Side-chain changes in a minibinder against a SUKH-4 immunity protein

An exposed leucine, sitting among charged residues on the target's strands, was the most distinctive feature of this site. The target was a SUKH-4 immunity protein from Micromonosporaceae, possibly a single domain of it, and the binder was a 78-residue miniprotein.

Target sequence: MLADETQTWQLLRDCDDPDHLEFPADYRQDRANARFNQLAGGLDAAFGGRCLIDRGQDASFHGRIDIPIVASATGRQLTVVISNFGDLAVLAVDNPGVWDDAETAELLHPVDANRIHRALDELGYTLIREDPLWEPYDGTVMYLREHAAKWWERYFDYL

Starting binder sequence: MENIYKVMIVKKSGKKVTYQKESEEEMKELADLVLKVAKEVGDNNVEVEEILKGEEPPPEYIIKLYVSDEVIEALKRL

Co-folded model of the target and the binder:
Amino acid sequence: MLADETQTWQLLRDCDDPDHLEFPADYRQDRANARFNQLAGGLDAAFGGRCLIDRGQDASFHGRIDIPIVASATGRQLTVVISNFGDLAVLAVDNPGVWDDAETAELLHPVDANRIHRALDELGYTLIREDPLWEPYDGTVMYLREHAAKWWERYFDYL
Amino acid sequence: MENIYKVMIVKKSGKKVTYQKESEEEMKELADLVLKVAKEVGDNNVEVEEILKGEEPPPEYIIKLYVSDEVIEALKRL
């Protein structure tokens, strides 16, 4: 599913459980790992077997798949990042943090987008918008508020 | 397990951009490029932090660069 900005904010607020910083309450590591490996294998095959895959889970970050410049329709890297929370995924051109959502829409080739959207959707991931993730974290986890985190660190990174 | 090599660029605006590389050489090449671009755009306040998270496999090697937002804008042109 591809969420719009309003749906993205709803998901960010709904998944923000103050009792669970790194893993959601119902987290099953074997299921999460198997699904990510299926995603990574599917994207790797679709884009010619040269993806750089980071499986090193840490904090709320589950994993990352870099589709190299030689494999994309535009000659730009495409980056998919997966959270431990909410089936949440982000798709960025080059890297997260480089382009805003409007710029990304202009730079992302429809063929590449369709391949990635389909792979995510088939495995039950929800693709959210990136721009909200760069807003200051104002949720319920006091540690993150005290360290001036962004929503990015709540779901896709460590401090 | 393979080592993970990262260059993390922290912008003045607070956004951060993480590049991942397959080798230490590629990581250092990117970090050197970022420093070169920072010099070209007049960013004289770059801070550099090297982080090795190597206590457990796979270790992570991270170079963090604190730069002006203009550095990323310039890198986009490359």
């Amino acid at each position: 599913m591809l969420a719009d900005e309003t749906q993205t904010w709803q998901l960010l607020r709904d998944c923000d459980d103050p009792d669970h910083l790194e893993f959601p309450a119902d987290y099953r590591q074997d299921r999460a790992n198997a699904r990510f490996n299926q995603l990574a294998g599917g994207l790797d095959a679709a884009f010619g077997g040269r993806c750089l895959i980071d499986r090193g889970q840490d904090a709320s970050f589950h994993g990352r798949i870099d589709i190299p410049i030689v494999a994309s329709a535009t000659g730009r890297q495409l980056t998919v990042v997966i959270s431990n929370f909410g089936d949440l995924a982000v798709l960025a051109v080059d890297n997260p943090g480089v382009w805003d959502d409007a710029e990304t829409a202009e730079l992302l080739h429809p063929v590449d987008a369709n391949r990635i959207h389909r792979a995510l959707d088939e495995l039950g991931y929800t693709l959210i918008r990136e721009d909200p993730l760069w807003e200051p974290y104002d949720g319920t986890v006091m540690y993150l508020r005290e360290h001036a985190a962004k929503w990015w660190e709540r779901y896709f990174d460590y401090l | 397990m393979e080592n993970i090599y990262k260059v993390m660029i922290v912008k003045k605006s607070g956004k951060k951009v993480t590049y991942q590389k397959e080798s230490e050489e590629e990581m250092k090449e990117l970090a050197d490029l970022v420093l070169k671009v920072a010099k070209e755009v007049g960013d004289n306040n770059v801070e550099v932090e090297e982080i090795l998270k190597g206590e457990e496999p796979p270790p992570e090697y991270i170079i963090k660069l604190y730069v002006s937002d203009e550095v990323i804008e310039a890198l986009k042109r490359l």

At the start, the binder's second strand ran across the site, with Thr18 making a backbone hydrogen bond to target Arg64, and Gln20 and Glu22 resting against that leucine, target Leu52. All structures and effects here were computed rather than measured, each effect reflecting a prediction of how well the interface formed. Every step began from the running best and was compared with it.

The first step changed glutamate 60 to tyrosine, and predicted binding stayed about the same. On the binder's fourth strand, Glu60 had hydrogen bonded to target Tyr158 while lying near the like charge of target Asp54. The tyrosine instead bonded to target Asp58 and leaned on target Leu159. Removing an apparent repulsion and adding contacts brought no net benefit, so the starting design remained the running best.

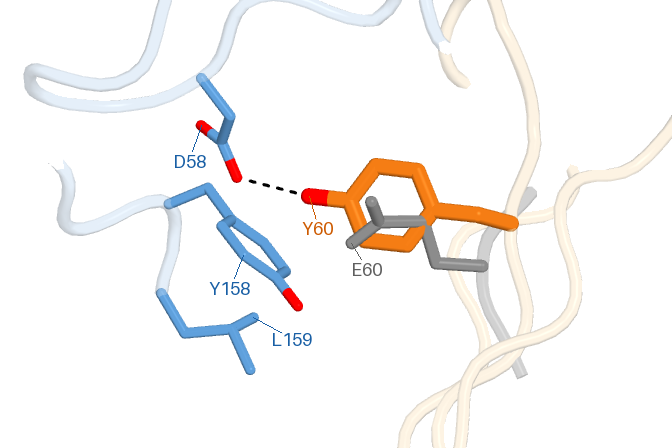
Glutamate 60 to tyrosine, with the old side chain gray, the new one orange, and target Asp58, Tyr158 and Leu159 blue. The close-ups each come from a single predicted structure, whose polar contacts are dashed; only those that persist from model to model count as bonds in the text.

Mutating glutamate 22 to valine made predicted binding far weaker. Glu22, in the loop after the second strand, had lain against target Leu52, and the variant could not be placed reliably on the target. Valine might seem a natural partner for leucine, but its short, branched side chain may have lacked the reach or distorted the loop.

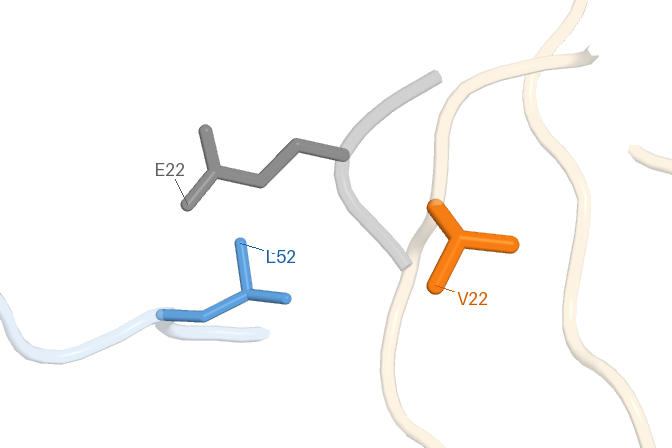
Glutamate 22 to valine beside target Leu52, with the variant laid onto the earlier design's pose.

Changing glutamine 20 to leucine strengthened predicted binding. On the second strand, Gln20 had contacted target Leu52, Arg64 and Asp66, hydrogen bonding to the last. Leucine gave up that bond but kept those neighbors and added target Asp54, while binder Glu60 lost its bond to target Tyr158. Target Leu52 and the carbon portions of the charged side chains around it probably formed a surface suited to a nonpolar partner. This variant became the running best.

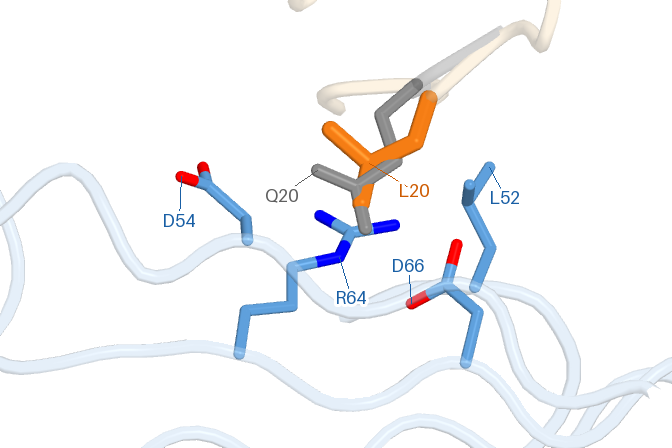
Glutamine 20 to leucine among target Leu52, Asp54, Arg64 and Asp66.

Next came lysine 6 to threonine, which weakened predicted binding. Lys6 had reached from the first strand to form a salt bridge with target Asp54, whereas threonine only grazed target Tyr158. Binder Met8 gained contact with that tyrosine, and binder Lys16 lost its bond to the tyrosine's backbone. The missing charge pair was the simplest explanation, and lysine stayed.

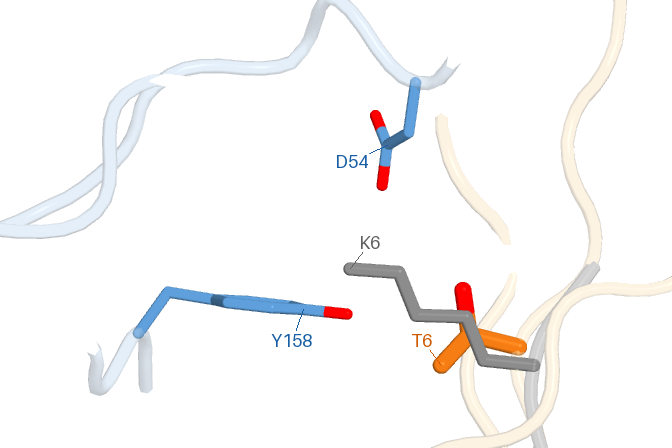
Lysine 6 to threonine near target Asp54 and Tyr158.

One step combined lysine 15 to leucine, lysine 16 to tyrosine and glutamate 22 to tryptophan, and predicted binding was much weaker. On the second strand, Lys15 had rested on target Trp134, while Lys16 had formed salt bridges with target Glu153 and Asp157 and bonded to the backbone of target Tyr158. No dependable complex emerged. Lost charge pairing or added bulk beside target Leu52 could have been responsible.

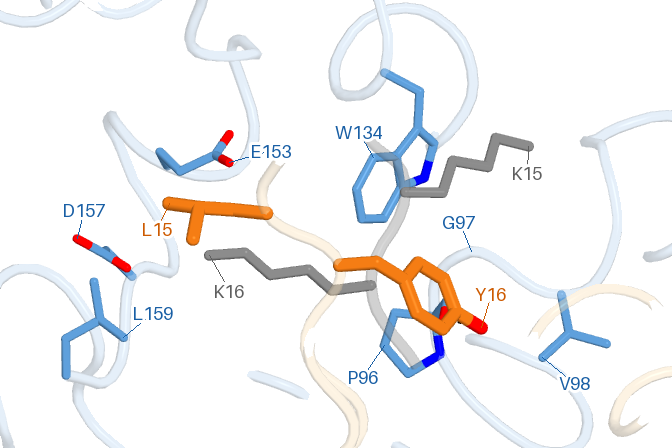
Lysine 16 to tyrosine and lysine 15 to leucine, with target residues including Trp134, Glu153 and Asp157.

With methionine 8 to glutamate and lysine 21 to leucine, predicted binding was essentially unchanged. Met8, on the first strand, had only brushed target Asp157 and Tyr158, and the glutamate made a hydrogen bond to the latter. Binder position 21 hardly reached target Leu52 with either side chain. Binder Lys16 lost its links to target Glu153 and Tyr158, perhaps offsetting the new bond. Neither mutation was kept.

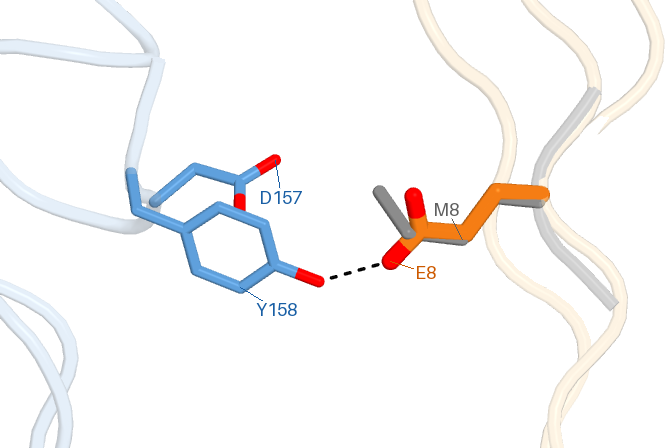
Methionine 8 to glutamate beside target Asp157 and Tyr158.

Pairing lysine 16 to serine with lysine 76 to arginine gave far weaker predicted binding. Serine lost the salt bridges to target Glu153 and Asp157 and made only glancing contacts. On the binder's second helix, arginine preserved the lysine's contacts with target Val98 and Trp99 and added a salt bridge to target Glu103. That contrast pointed toward position 16 as the cause, although it was not tested alone.

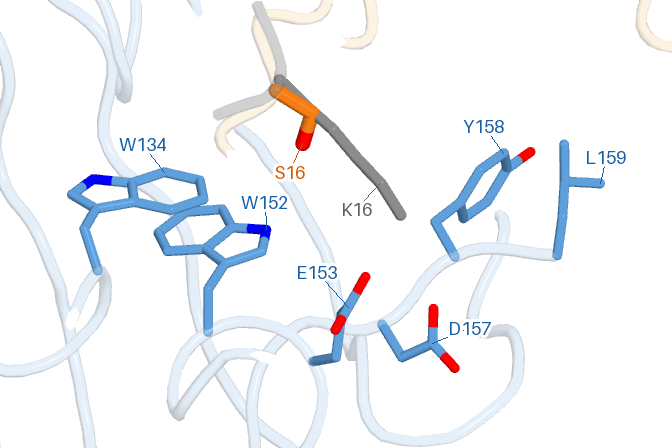
Lysine 16 to serine, with target residues including Trp134, Glu153, Asp157 and Tyr158.

After valine 17 to aspartate and lysine 53 to threonine, predicted binding weakened sharply. Val17, on the second strand, had nestled against target loop residues Asn95, Gly97 and Val98, and Lys53, on the third, had paired with target Asp58. The variant had no convincing bound arrangement. Burying a carboxylate against the loop would probably be costly, but the loss of the lysine's charge could also have mattered.

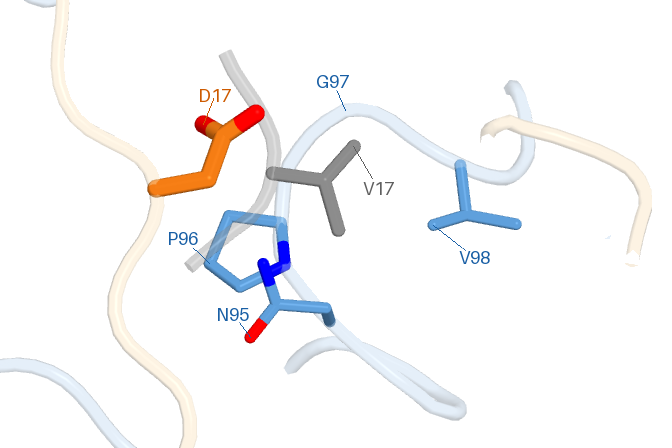
Valine 17 to aspartate beside target Asn95, Pro96, Gly97 and Val98.

The following step, glycine 14 to lysine with lysine 15 to tyrosine, left predicted binding far weaker. At the start of the second strand, Gly14 had skimmed target Trp134 and Lys150, and Lys15 had lain on the tryptophan. The variant's placement was too uncertain to reveal new contacts. The binder may have needed glycine's backbone freedom here, or lacked room for a ring at position 15.

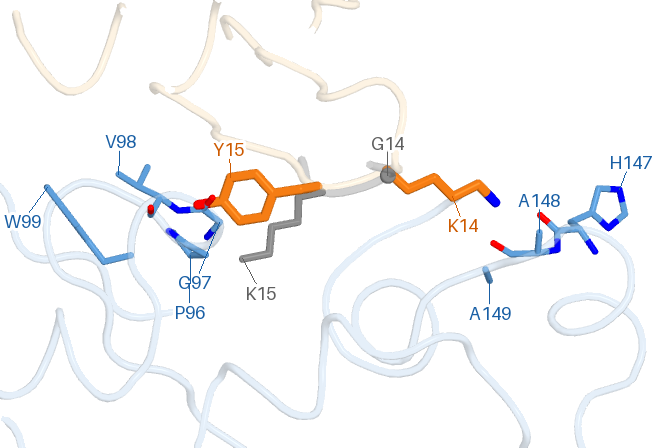
Lysine 15 to tyrosine and glycine 14 to lysine, laid onto the earlier design's pose, near target Pro96 to Trp99 and His147 to Ala149.

Changing isoleucine 4 to histidine made little difference to predicted binding. Ile4, on the first strand, had touched target Asp54, and histidine held no lasting contact with the target. That contact therefore seemed dispensable. The running best still carried Leu20 as its only mutation.

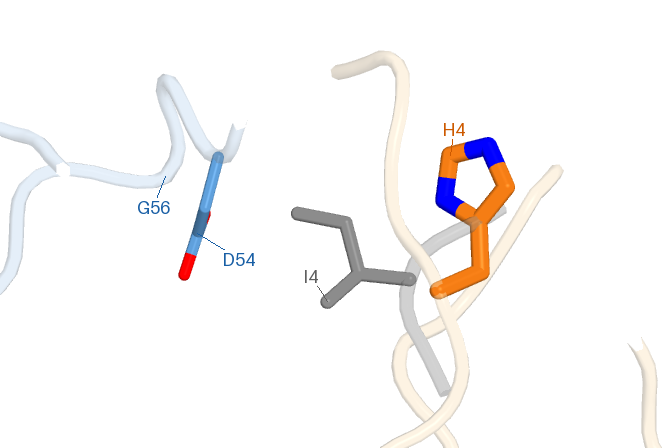
Isoleucine 4 to histidine near target Asp54 and Gly56.

Serine 13 to threonine, leucine 20 to glutamate and lysine 76 to glycine together produced much weaker predicted binding. Ser13, in a binder loop, had only grazed target Lys150, but the other positions were well engaged. Glutamate at 20 would bring negative charge toward target Asp54 and Asp66. Glycine at 76 would remove the side chain that met target Val98 and Trp99 and might loosen the helix. With no trustworthy complex, these remained inferences.

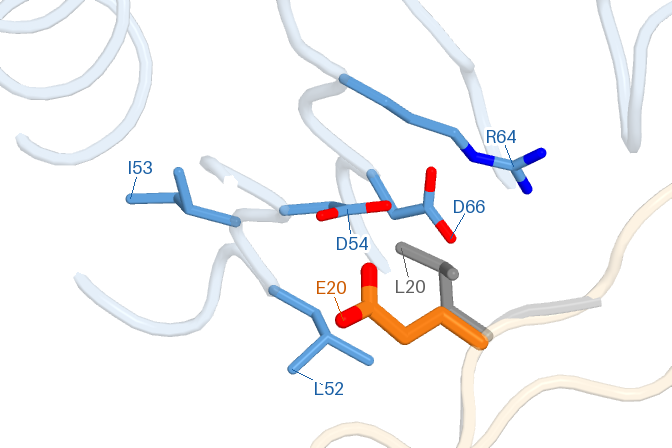
Leucine 20 to glutamate, laid onto the earlier design's pose, with target residues including Leu52, Asp54, Arg64 and Asp66.

When lysine 12 to serine was combined with proline 59 to lysine, predicted binding became stronger. Neither position, one in a binder loop and the other on the fourth strand, contacted the target steadily before or after. The only new contact was between binder Lys15 and target Gly97, which did little to explain the gain. Both mutations joined Leu20 in the running best.

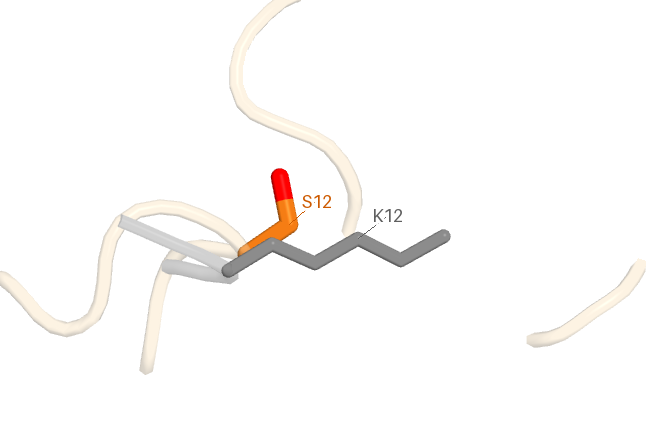
Lysine 12 to serine, with no target residue close enough to be drawn.

A step comprising threonine 18 to histidine, tyrosine 19 to leucine and lysine 53 to methionine greatly weakened predicted binding. Thr18 had made the backbone bond to target Arg64, Tyr19 had rested on target Asn95, and Lys53 had paired with target Asp58. The prediction settled on no clear complex. Threonine and tyrosine both favor strands, so their replacement may have unsettled the second strand, and methionine could not form the salt bridge.

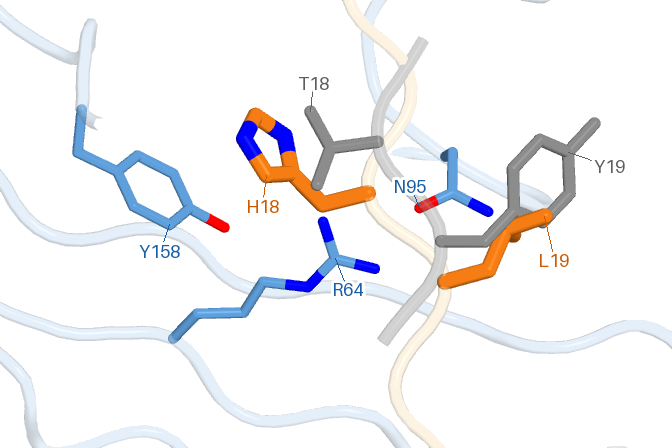
Threonine 18 to histidine and tyrosine 19 to leucine, with target Arg64, Asn95 and Tyr158.

The single mutation valine 48 to glutamate made predicted binding far weaker. Val48, on the third strand, had no persistent contact with the target, yet the variant lacked a reliable bound position. Interface contacts did not explain this. One possibility was that the valine supported the binder's own fold in a way a charged residue could not.

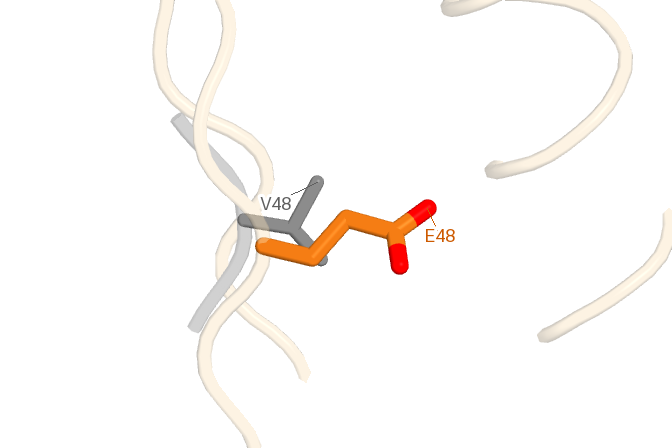
Valine 48 to glutamate, laid onto the earlier design's pose, with no target residue near enough to be drawn.

Mutating glutamate 50 to proline left predicted binding about level. This position also lay on the third strand, and neither residue engaged the target steadily. Proline often disrupts strands because it lacks a backbone amide hydrogen, but it appeared tolerated here. It was not carried forward.

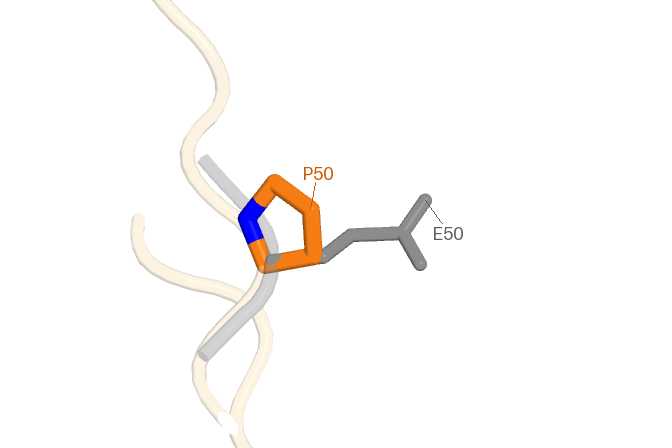
Glutamate 50 to proline, with no target residue within drawing range.

With tyrosine 19 to phenylalanine and leucine 20 to glutamine, predicted binding was much weaker. Phenylalanine kept the contact with target Asn95. Glutamine touched target Leu52 and bonded to its backbone, but lost leucine's contacts with target Asp54 and Asp66, and binder Lys16 let go of target Asp157 and Tyr158. The direction agreed with the earlier preference for leucine, though the missing tyrosine hydroxyl may have added to the loss.

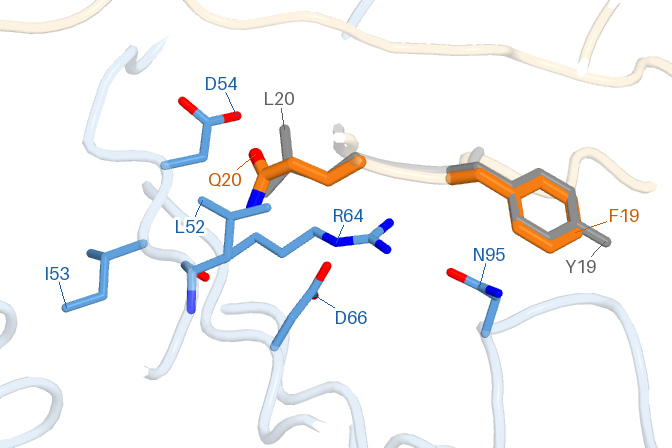
Leucine 20 to glutamine and tyrosine 19 to phenylalanine, with target residues including Leu52, Asp54, Asp66 and Asn95.

Valine 10 to aspartate, lysine 11 to leucine and asparagine 44 to lysine together yielded stronger predicted binding. None of the new residues, at positions 10 and 11 on the first strand and 44 in a loop, held a steady target contact, and the bond from Lys11 to the backbone of target Gly97 disappeared. Binder Lys6 and Met8 settled against target Tyr158, with Lys6 also hydrogen bonding to it. Meanwhile binder Ile4 left target Asp54, and binder Lys16 left target Asp157 and Tyr158. The same rearrangement had accompanied the previous step's loss, so it could not alone explain the gain. All three mutations entered the running best.

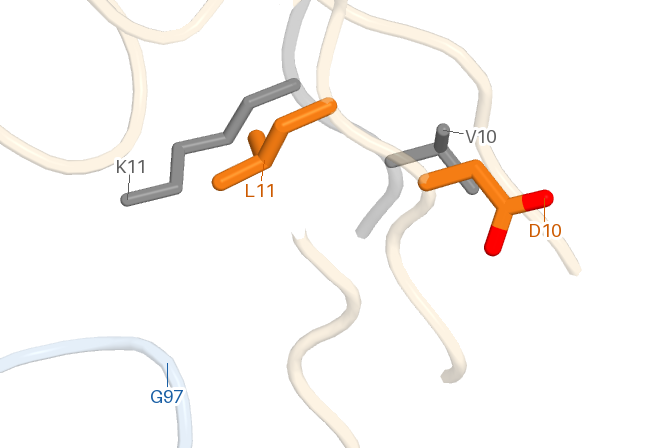
Lysine 11 to leucine and valine 10 to aspartate, with target Gly97.

Combining threonine 18 to arginine with leucine 20 to arginine weakened predicted binding greatly. Arg18 retained the backbone bond to target Arg64, but Arg20 touched only target Leu52, forming no salt bridge with target Asp54 or Asp66. Binder Lys6 and Met8 also lost their hold on target Tyr158, and new salt bridges from binder Lys16 and Lys76 did not compensate. The arginines may have fitted poorly or been repelled by target Arg64, and neither was kept.

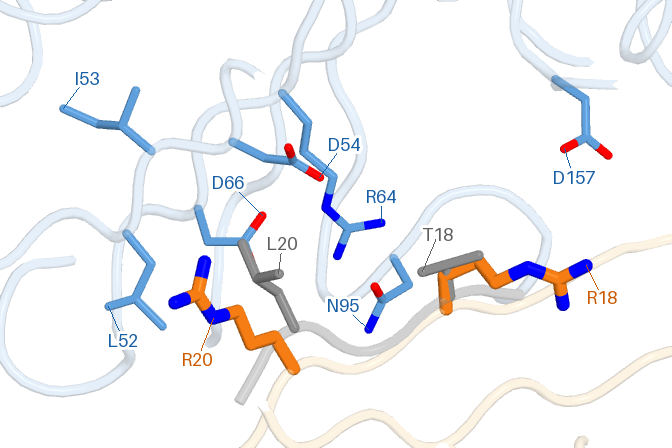
Leucine 20 to arginine and threonine 18 to arginine, with target residues including Leu52, Asp54, Arg64 and Asp66.

The best design overall carried valine 10 to aspartate, lysine 11 to leucine, lysine 12 to serine, glutamine 20 to leucine, asparagine 44 to lysine and proline 59 to lysine. Its predicted binding was far stronger than that of the starting design, and its interface was modelled with confidence.

Final binder sequence: MENIYKVMIDLSSGKKVTYLKESEEEMKELADLVLKVAKEVGDKNVEVEEILKGEEPPKEYIIKLYVSDEVIEALKRL

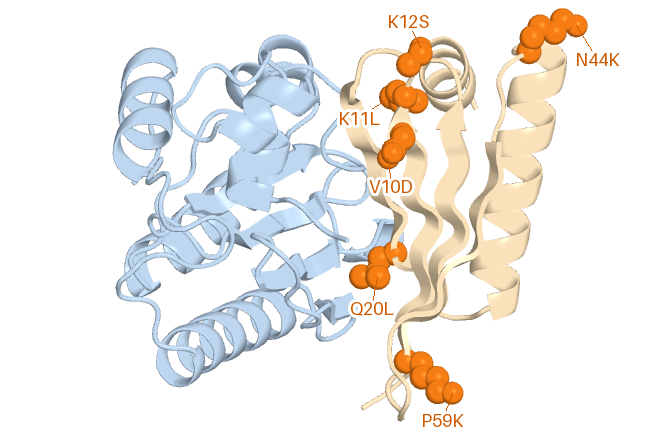
The whole final complex, with the target pale blue, the binder pale orange, and side chains that differ from the start as orange spheres.

The predictions favored a binder whose second strand carried the interface. The clearest preference was for nonpolar leucine at position 20, against target Leu52, Asp54 and Asp66, with glutamate rather than valine at 22. Along the same strand, Lys15 lay on target Trp134, the small hydrophobic Val17 fitted the target loop from Asn95 to Val98, Thr18 made a backbone bond to target Arg64, and aromatic Tyr19 met target Asn95. Around these, long positive side chains answered the target's acids, with binder Lys6, Lys16 and Lys53 pairing with target Asp54, Glu153 and Asp58 respectively, while binder Lys76 reached target Val98 and Trp99. Of these binder positions, only 6, 20 and 22 were tested alone.

The predictions disfavored shortening Lys6, as well as combinations that put polar or charged residues at 17 or 20, added bulk at 14 and 15, or removed the other salt-bridging lysines. They also favored keeping Val48 nonpolar, although it made no steady contact, which suggested that this target needed a well-supported binding strand as well as suitable side chains along it.